User: How can a nanobody grip a surface where greasy side chains lie among acidic ones and exposed backbone needs hydrogen-bond partners? The target is a bacterial YgiT-type zinc finger domain-containing protein.

Target: MKCHICGGEVKVATSDMPFKLEANRIVIFKNLPVLQCGQCGEYLIEDPVMARVEEMLDRIDASAELEIVRYAA

Starting nanobody: QVQLVESGGGLVQPGGSLRLSCAASGFKLILYTVAWFRQAPGKEREGVSWLIVNLGETTYVDSVKDRFTISRHNANNTVYLQMNMLKPEDTAIYYCAASKYLGFPRPPEGYDYWGQGTQVTVSS

A model of the two together, with the target as the first chain:
């Protein structure tokens, strides 16, 4: 698969990715399935994973300042 | 349905300020890079400001640095561009765009969703 930005090879990977929400809240998703361009290093999150992350974010307690969750399909 | 809608454009005098809004529906901006592009008459569309929404990281072209501020309001699923000290050369149609790539894609081809644009005119 080719990177739409730089034309480099995109490879399957996982990432522990932080999401900085409003009010200085941080959610870290462990083992997030990503694609990463080997040339420019930019990440791509595929649509099914995006949808799942959105669902998980909707369930996060709004009062928590830091939460670490494991990605689960 | 995925949609981006810009608002907040208008006519201002040089030195004035405007705040543009980019509201998303059908998807959460926190999963994207959002960029503001602009296109002046007879010119190519150019990026001016970028935000990796989940990280809160930003960058700007030099010509707008220290005058423009890109920001987010995740509860409203909206990204803003605060434009201060506006100059006649800032006159353009401003577009917001979202990319599935979480970095700073520079060319318009790196963007998956686009708004229809909002006109900003800086004139006395």
């Amino acid at each position: 698969m080719k990177c739409h930005i730089c034309g480099g090879e995109v490879k399957v990977a996982t990432s522990d990715m932080p999401f900085k929400l409003e009010a200085n809240r941080i959610v870290i998703f462990k083992n997030l399935p990503v694609l990463q361009c080997g040339q420019c290093g930019e990440y791509l999150i595929e649509d099914p994973v995006m949808a799942r992350v959105e669902e998980m974010l909707d369930r996060i307690d709004a009062s928590a300042e830091l939460e670490i969750v494991r990605y689960a399909a | 349905q995925v949609q981006l809608v810009e608002s907040g454009g208008g006519l201002v005098q040089p030195g004035g300020s405007l705040r543009l809004s980019c509201a998303a529906s059908g998807f959460k901006l926190i999963l994207y890079t959002v960029a503001w592009f602009r296109q002046a008459p007879g010119k190519e569309r150019e990026g001016v400001s970028w935000l990796i929404v989940n990280l809160g990281e930003t960058t700007y072209v030099d010509s707008v640095k220290d005058r423009f501020t890109i920001s987010r309001h995740n509860a409203n699923n909206t990204v803003y561009l605060q434009m201060n000290m506006l100059k006649p050369e800032d006159t353009a149609i401003y577009y917001c765009a979202a990319s599935k790539y979480l970095g700073f894609p520079r060319p318009p081809e790196g963007y998956d969703y686009w708004g229809q644009g909002t006109q900003v005119t800086v004139s006395s």

Advisor: It has to cover the nonpolar patches while satisfying the polar groups around them. Every structure and binding outcome here is computed, not measured. Numbering runs sequentially along each chain, with no antibody scheme.

At the start, binder L31 in CDR1 lies against target F19, M50, V53 and E54, while binder K28 pairs with target D58. CDR2 meets the target strand from P18 to K20. CDR3 reaches the target loop around H4 and the stretch from Y43 to D47.

User: What happens to binding when the binder carries Y32L?

Advisor: Predicted binding probably stays level. Y32 in CDR1 rests on target M50, but the leucine mutant cannot be placed reliably, so its contacts are unknown and the tie is uncertain. Tyrosine stays.

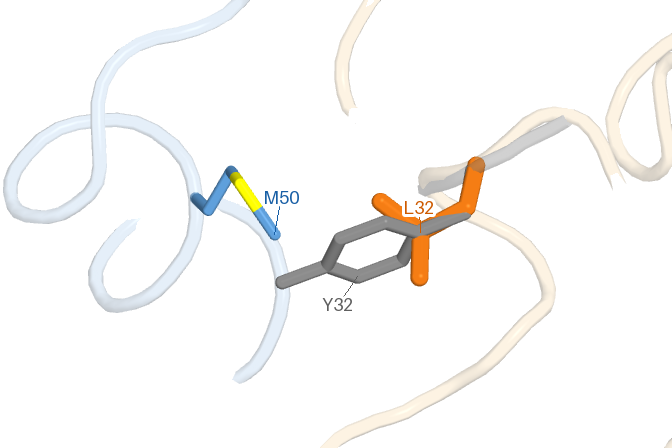
Binder Y32L beside target M50, with the old side chain gray, the new one orange and target residues blue. The close-ups each come from a single predicted structure, whose polar contacts are dashed; a bond that most other predictions lack is treated as absent in the text.

User: Does V53A in the binder give the target a stronger partner?

Advisor: Yes, a stronger one is predicted, and it becomes the best design so far. This CDR2 valine only grazes target K20, and alanine makes no lasting contact. Elsewhere, binder L31 reaches target L57, and binder N74 and K100 gain hydrogen bonds to the backbone of target L21 and I45. Binder R72 loses its bond to target K20, and K100 leaves target L44 and M50. The smaller side chain may let the binder settle differently.

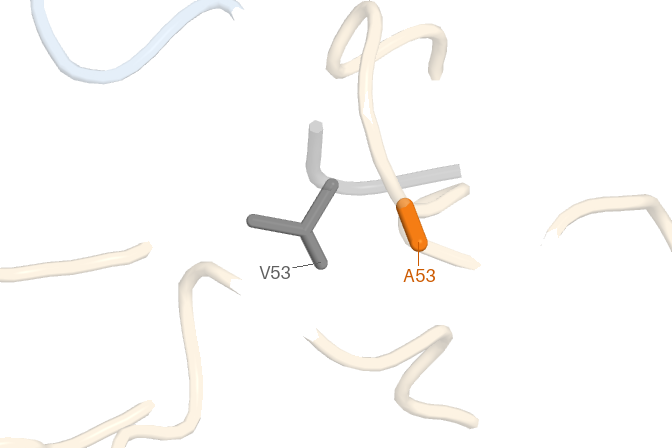
Binder V53A, with no target residue near enough to draw.

User: Does N54Q reduce how well the binder holds on?

Advisor: No, the modelled hold becomes firmer, and the swap is kept. Both amide residues at this CDR2 position hydrogen-bond to the backbone of target P18, lie against F19 and pair backbone to backbone with K20. Binder L55 slips off target P18. These contacts do not explain the gain.

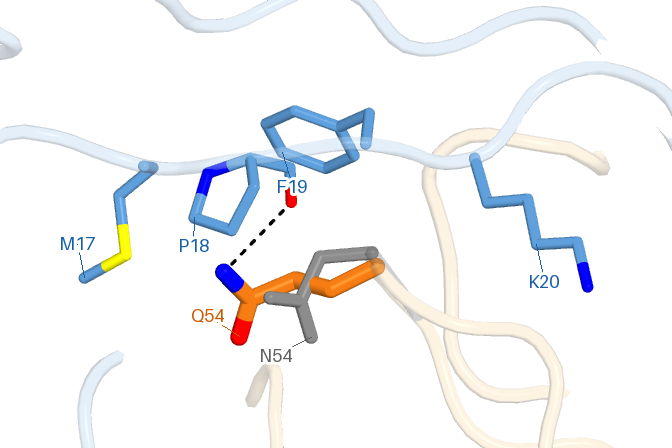
Binder N54Q beside target M17, P18, F19 and K20.

User: How would you describe the impact of I30Y/G103Y?

Advisor: Negative, by prediction, so neither is kept. In CDR1, Y30 retains isoleucine's contact with target L21 and adds L57. In CDR3, Y103 leans on target E42 where glycine made a backbone hydrogen bond. Binder L55 and R72 regain contacts, but the salt bridge from binder K28 to target D58 goes, as do binder Q54's bond to target P18 and binder L102's contact with target F19. The added bulk may cost more than it supplies, though neither swap can be blamed alone.

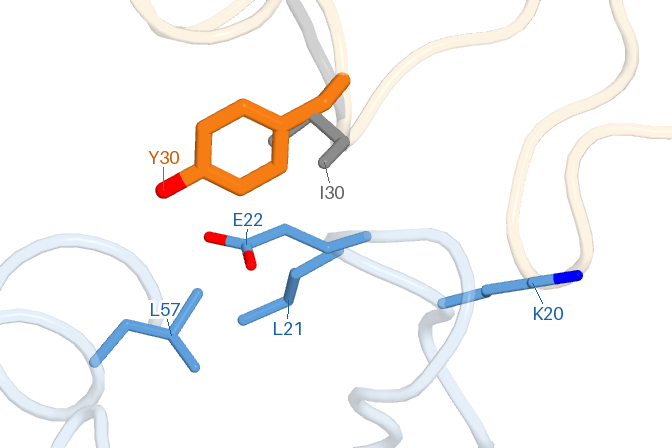
Binder I30Y beside target K20, L21, E22 and L57.

User: What happens with Q54A?

Advisor: Predicted binding deteriorates sharply, and glutamine stays. Q54 engages target P18, F19 and K20, whereas the alanine mutant has no dependable bound arrangement. Since asparagine and glutamine both bond to the backbone of target P18, a side-chain amide plausibly helps anchor CDR2.

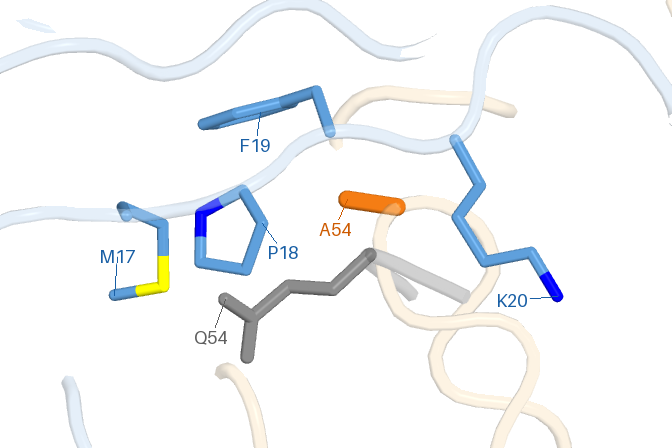
Binder Q54A beside target M17, P18, F19 and K20.

User: Does I30D make a stronger partner than the best design so far?

Advisor: No, a much weaker one is predicted, and it is dropped. Isoleucine's nonpolar contact with target L21 gives way to a carboxylate near target E54, so repulsion between like charges is a likely cause. Binder K100 also switches its salt bridge from target D47 to E46, and binder L102 leaves target F19.

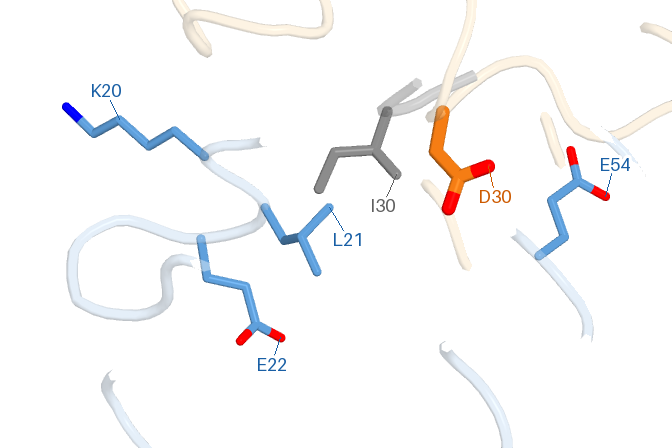
Binder I30D beside target K20, L21, E22 and E54.

User: Does L102Y loosen the hold?

Advisor: Yes, the computed hold is reduced, so leucine stays. L102 in CDR3 nestles among target M17, F19, Y43 and I45 and pairs with the backbone of Y43. Tyrosine keeps all that, touches target P18 and hydrogen-bonds to its backbone, but binder Q54 loses its own bond there. The two may compete, so a new hydrogen bond need not be a net gain.

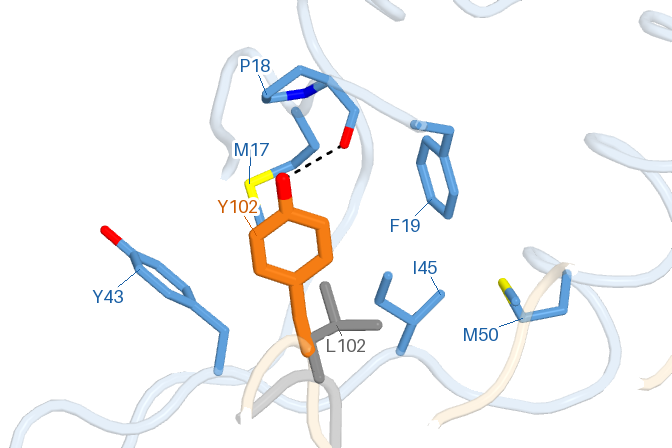
Binder L102Y among target M17, P18, F19, Y43, I45 and M50.

User: What is the impact of L55W?

Advisor: Positive in the prediction, and it is carried forward. Leucine at this CDR2 position only brushes target K20, while tryptophan lies against P18, K20 and I26. Its broad ring probably covers nonpolar surface that leucine cannot span, including the hydrocarbon part of the lysine. Binder K100 also adds a salt bridge to target E46.

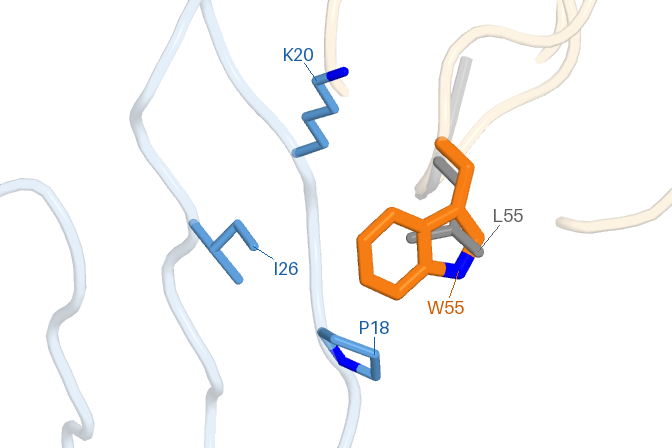
Binder L55W beside target P18, K20 and I26.

User: What happens when the binder carries K28Y/L31R?

Advisor: Binding is expected to deteriorate greatly, and both swaps are discarded. Binder K28 contacts target E54 and pairs with D58, while binder L31 fills the patch formed by target F19, M50, V53, E54 and L57. The mutant yields no trustworthy pose. Removing a salt bridge and pushing a charge into a greasy patch could each hurt, but their effects are not separated.

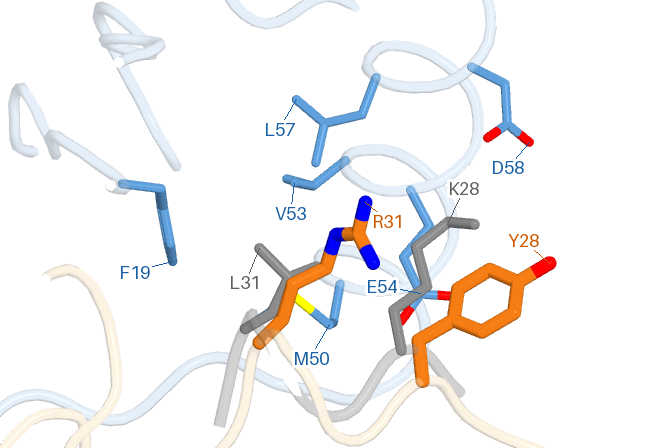
Binder K28Y/L31R beside target F19, M50, V53, E54, L57 and D58.

User: Does F27W/G103Q give the target a stronger partner?

Advisor: No, a weaker one in the model, so neither is adopted. Either ring at binder position 27 in CDR1 scarcely reaches target E54. Q103 keeps glycine's backbone bond to target E42, rests against that residue and adds a bond to the backbone of target G41. However, binder K100 loses its salt bridge to target D47, which may outweigh those additions.

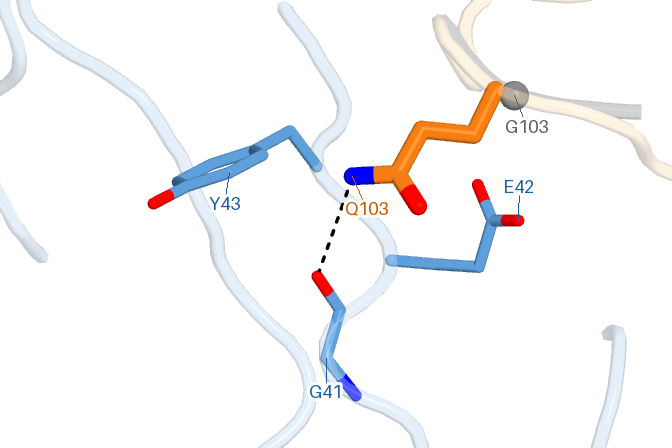
Binder G103Q beside target G41, E42 and Y43.

User: Does G110S reduce the hold?

Advisor: No, the predicted hold is essentially unaffected, and glycine stays. Serine turns a glancing CDR3 contact with target H4 into a closer one, and the backbone of binder E109 gains a hydrogen bond to the same histidine. The extra contacts bring no evident benefit.

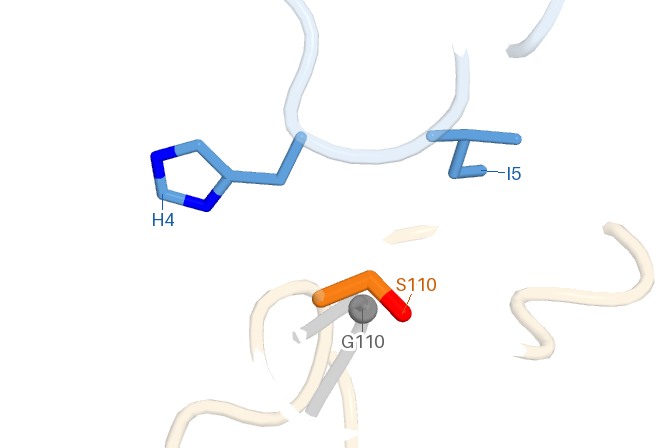
Binder G110S beside target H4 and I5.

User: How would you describe the impact of Q54L/K100R?

Advisor: Strongly negative, according to the prediction, so both are dropped. L54 preserves the contacts with target F19 and K20 but has no amide to bond to P18. In CDR3, R100 keeps lysine's links to target I45 and E46 while losing L44 and the D47 salt bridge. Binder L102 also leaves target F19. Each swap gives up a polar interaction, and either could be responsible.

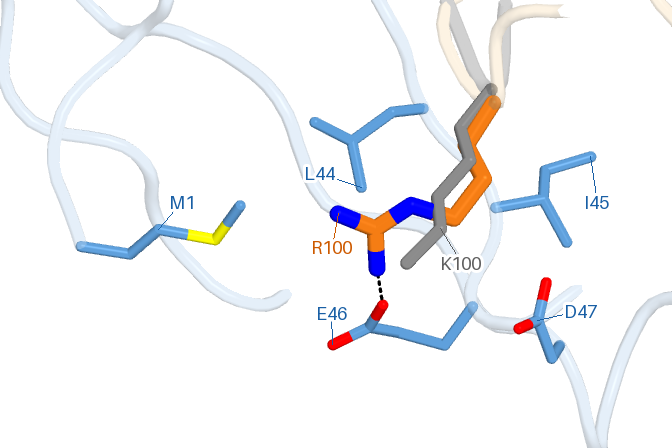
Binder K100R beside target L44, I45, E46 and D47.

User: What happens to binding with L31A/G103A?

Advisor: Modelled binding deteriorates severely, and the pair is set aside. No reliable complex emerges, so the new contacts are unknown. Alanine would cover far less of the target patch around F19 and M50 than L31 does. That is a plausible cause, but replacing G103, whose backbone bonds to target E42, could also contribute.

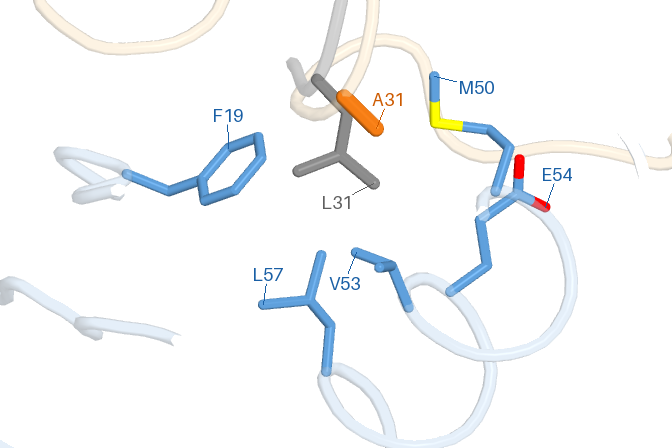
Binder L31A beside target F19, M50, V53, E54 and L57.

User: Does Y101H/G103S make a stronger partner than the best design so far?

Advisor: Yes, a stronger partner is predicted, and both are kept. In CDR3, H101 gives up tyrosine's contact with target C3 but still touches H4, I5, E42 and L44 and bonds to the backbone of H4. S103 retains the backbone bond to target E42 and adds another through its hydroxyl.

Nearby, binder L102 gains a backbone bond to target E42 while leaving M17, and binder P105 and E109 engage target H4. A small hydrogen-bond donor seems well suited beside the glutamate, though the credit belongs to the pair.

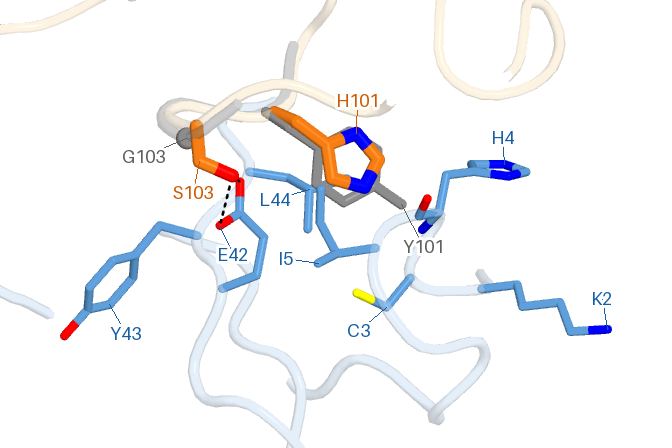
Binder Y101H/G103S beside target C3, H4, I5, E42, Y43 and L44.

User: Does L31I/Y32F weaken the hold?

Advisor: Yes, the expected hold is greatly reduced, and neither is retained. I31 still meets target F19, M50, V53 and E54 but misses L57, while F32 rests on target M50 as tyrosine does. Binder L102 regains target M17, and binder E109 loses its bond to target H4. Isoleucine's earlier branching or the missing tyrosine hydroxyl may matter, but such modest contact changes do not account for so large a drop.

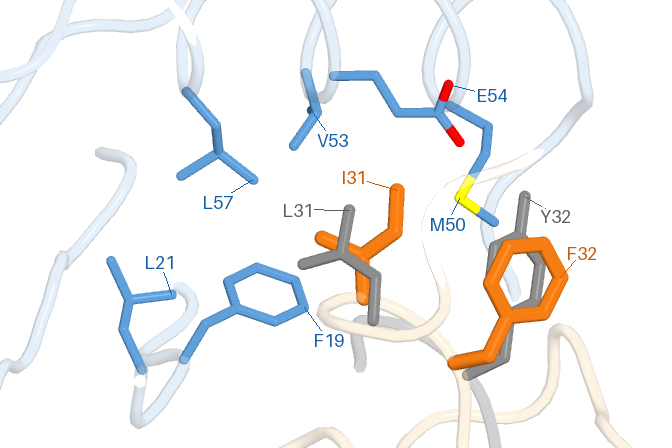
Binder L31I/Y32F beside target F19, L21, M50, V53, E54 and L57.

User: What is the impact of S103Q?

Advisor: Strongly negative in the prediction, so serine stays. Glutamine keeps the backbone bond to target E42 but only leans on it where serine made a second hydrogen bond. Binder H101 loses its bond to target H4, binder P105 leaves H4 too, and binder N74 leaves target E22. This lone swap suggests that the longer side chain unsettles its CDR3 neighbours.

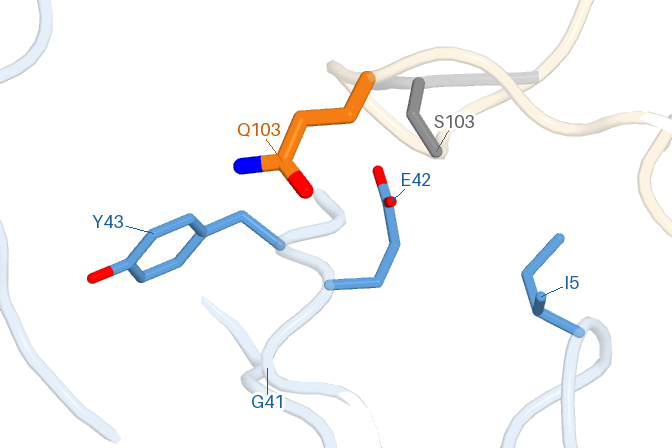
Binder S103Q beside target I5, G41, E42 and Y43.

User: Which design comes out best overall, and what does this target want from a binder?

Advisor: The best carries V53A/N54Q/L55W/Y101H/G103S. It is predicted to bind far better than the start, with a confidently modelled interface.

Its sequence: QVQLVESGGGLVQPGGSLRLSCAASGFKLILYTVAWFRQAPGKEREGVSWLIAQWGETTYVDSVKDRFTISRHNANNTVYLQMNMLKPEDTAIYYCAASKHLSFPRPPEGYDYWGQGTQVTVSS

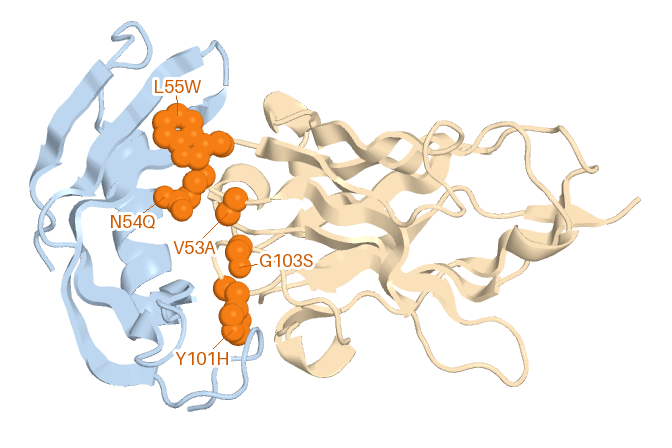
The whole final complex, with the target pale blue, the binder pale orange and side chains that differ from the start as orange spheres.

In CDR1, the predictions favor leucine at binder position 31, on the nonpolar patch between target F19 and the helix, flanked by nonpolar I30 against target L21 and positive K28 facing target D58. In CDR2, they favor small alanine at 53, an amide at 54 (preferably glutamine) for the backbone of target P18, and tryptophan at 55 across target P18, K20 and I26.

In CDR3, they favor lysine at 100 for target E46 and D47, leucine at 102 against target Y43 and I45, and H101 together with S103 around target H4 and E42.

They disfavor an acid at binder position 30, loss of the amide at 54, tyrosine at 102 and glutamine at 103. Every mutant that replaces L31 also fares far worse, though each carries a second swap. Extra bulk looks useful where it covers open nonpolar surface, and costly where it displaces existing hydrogen bonds or salt bridges.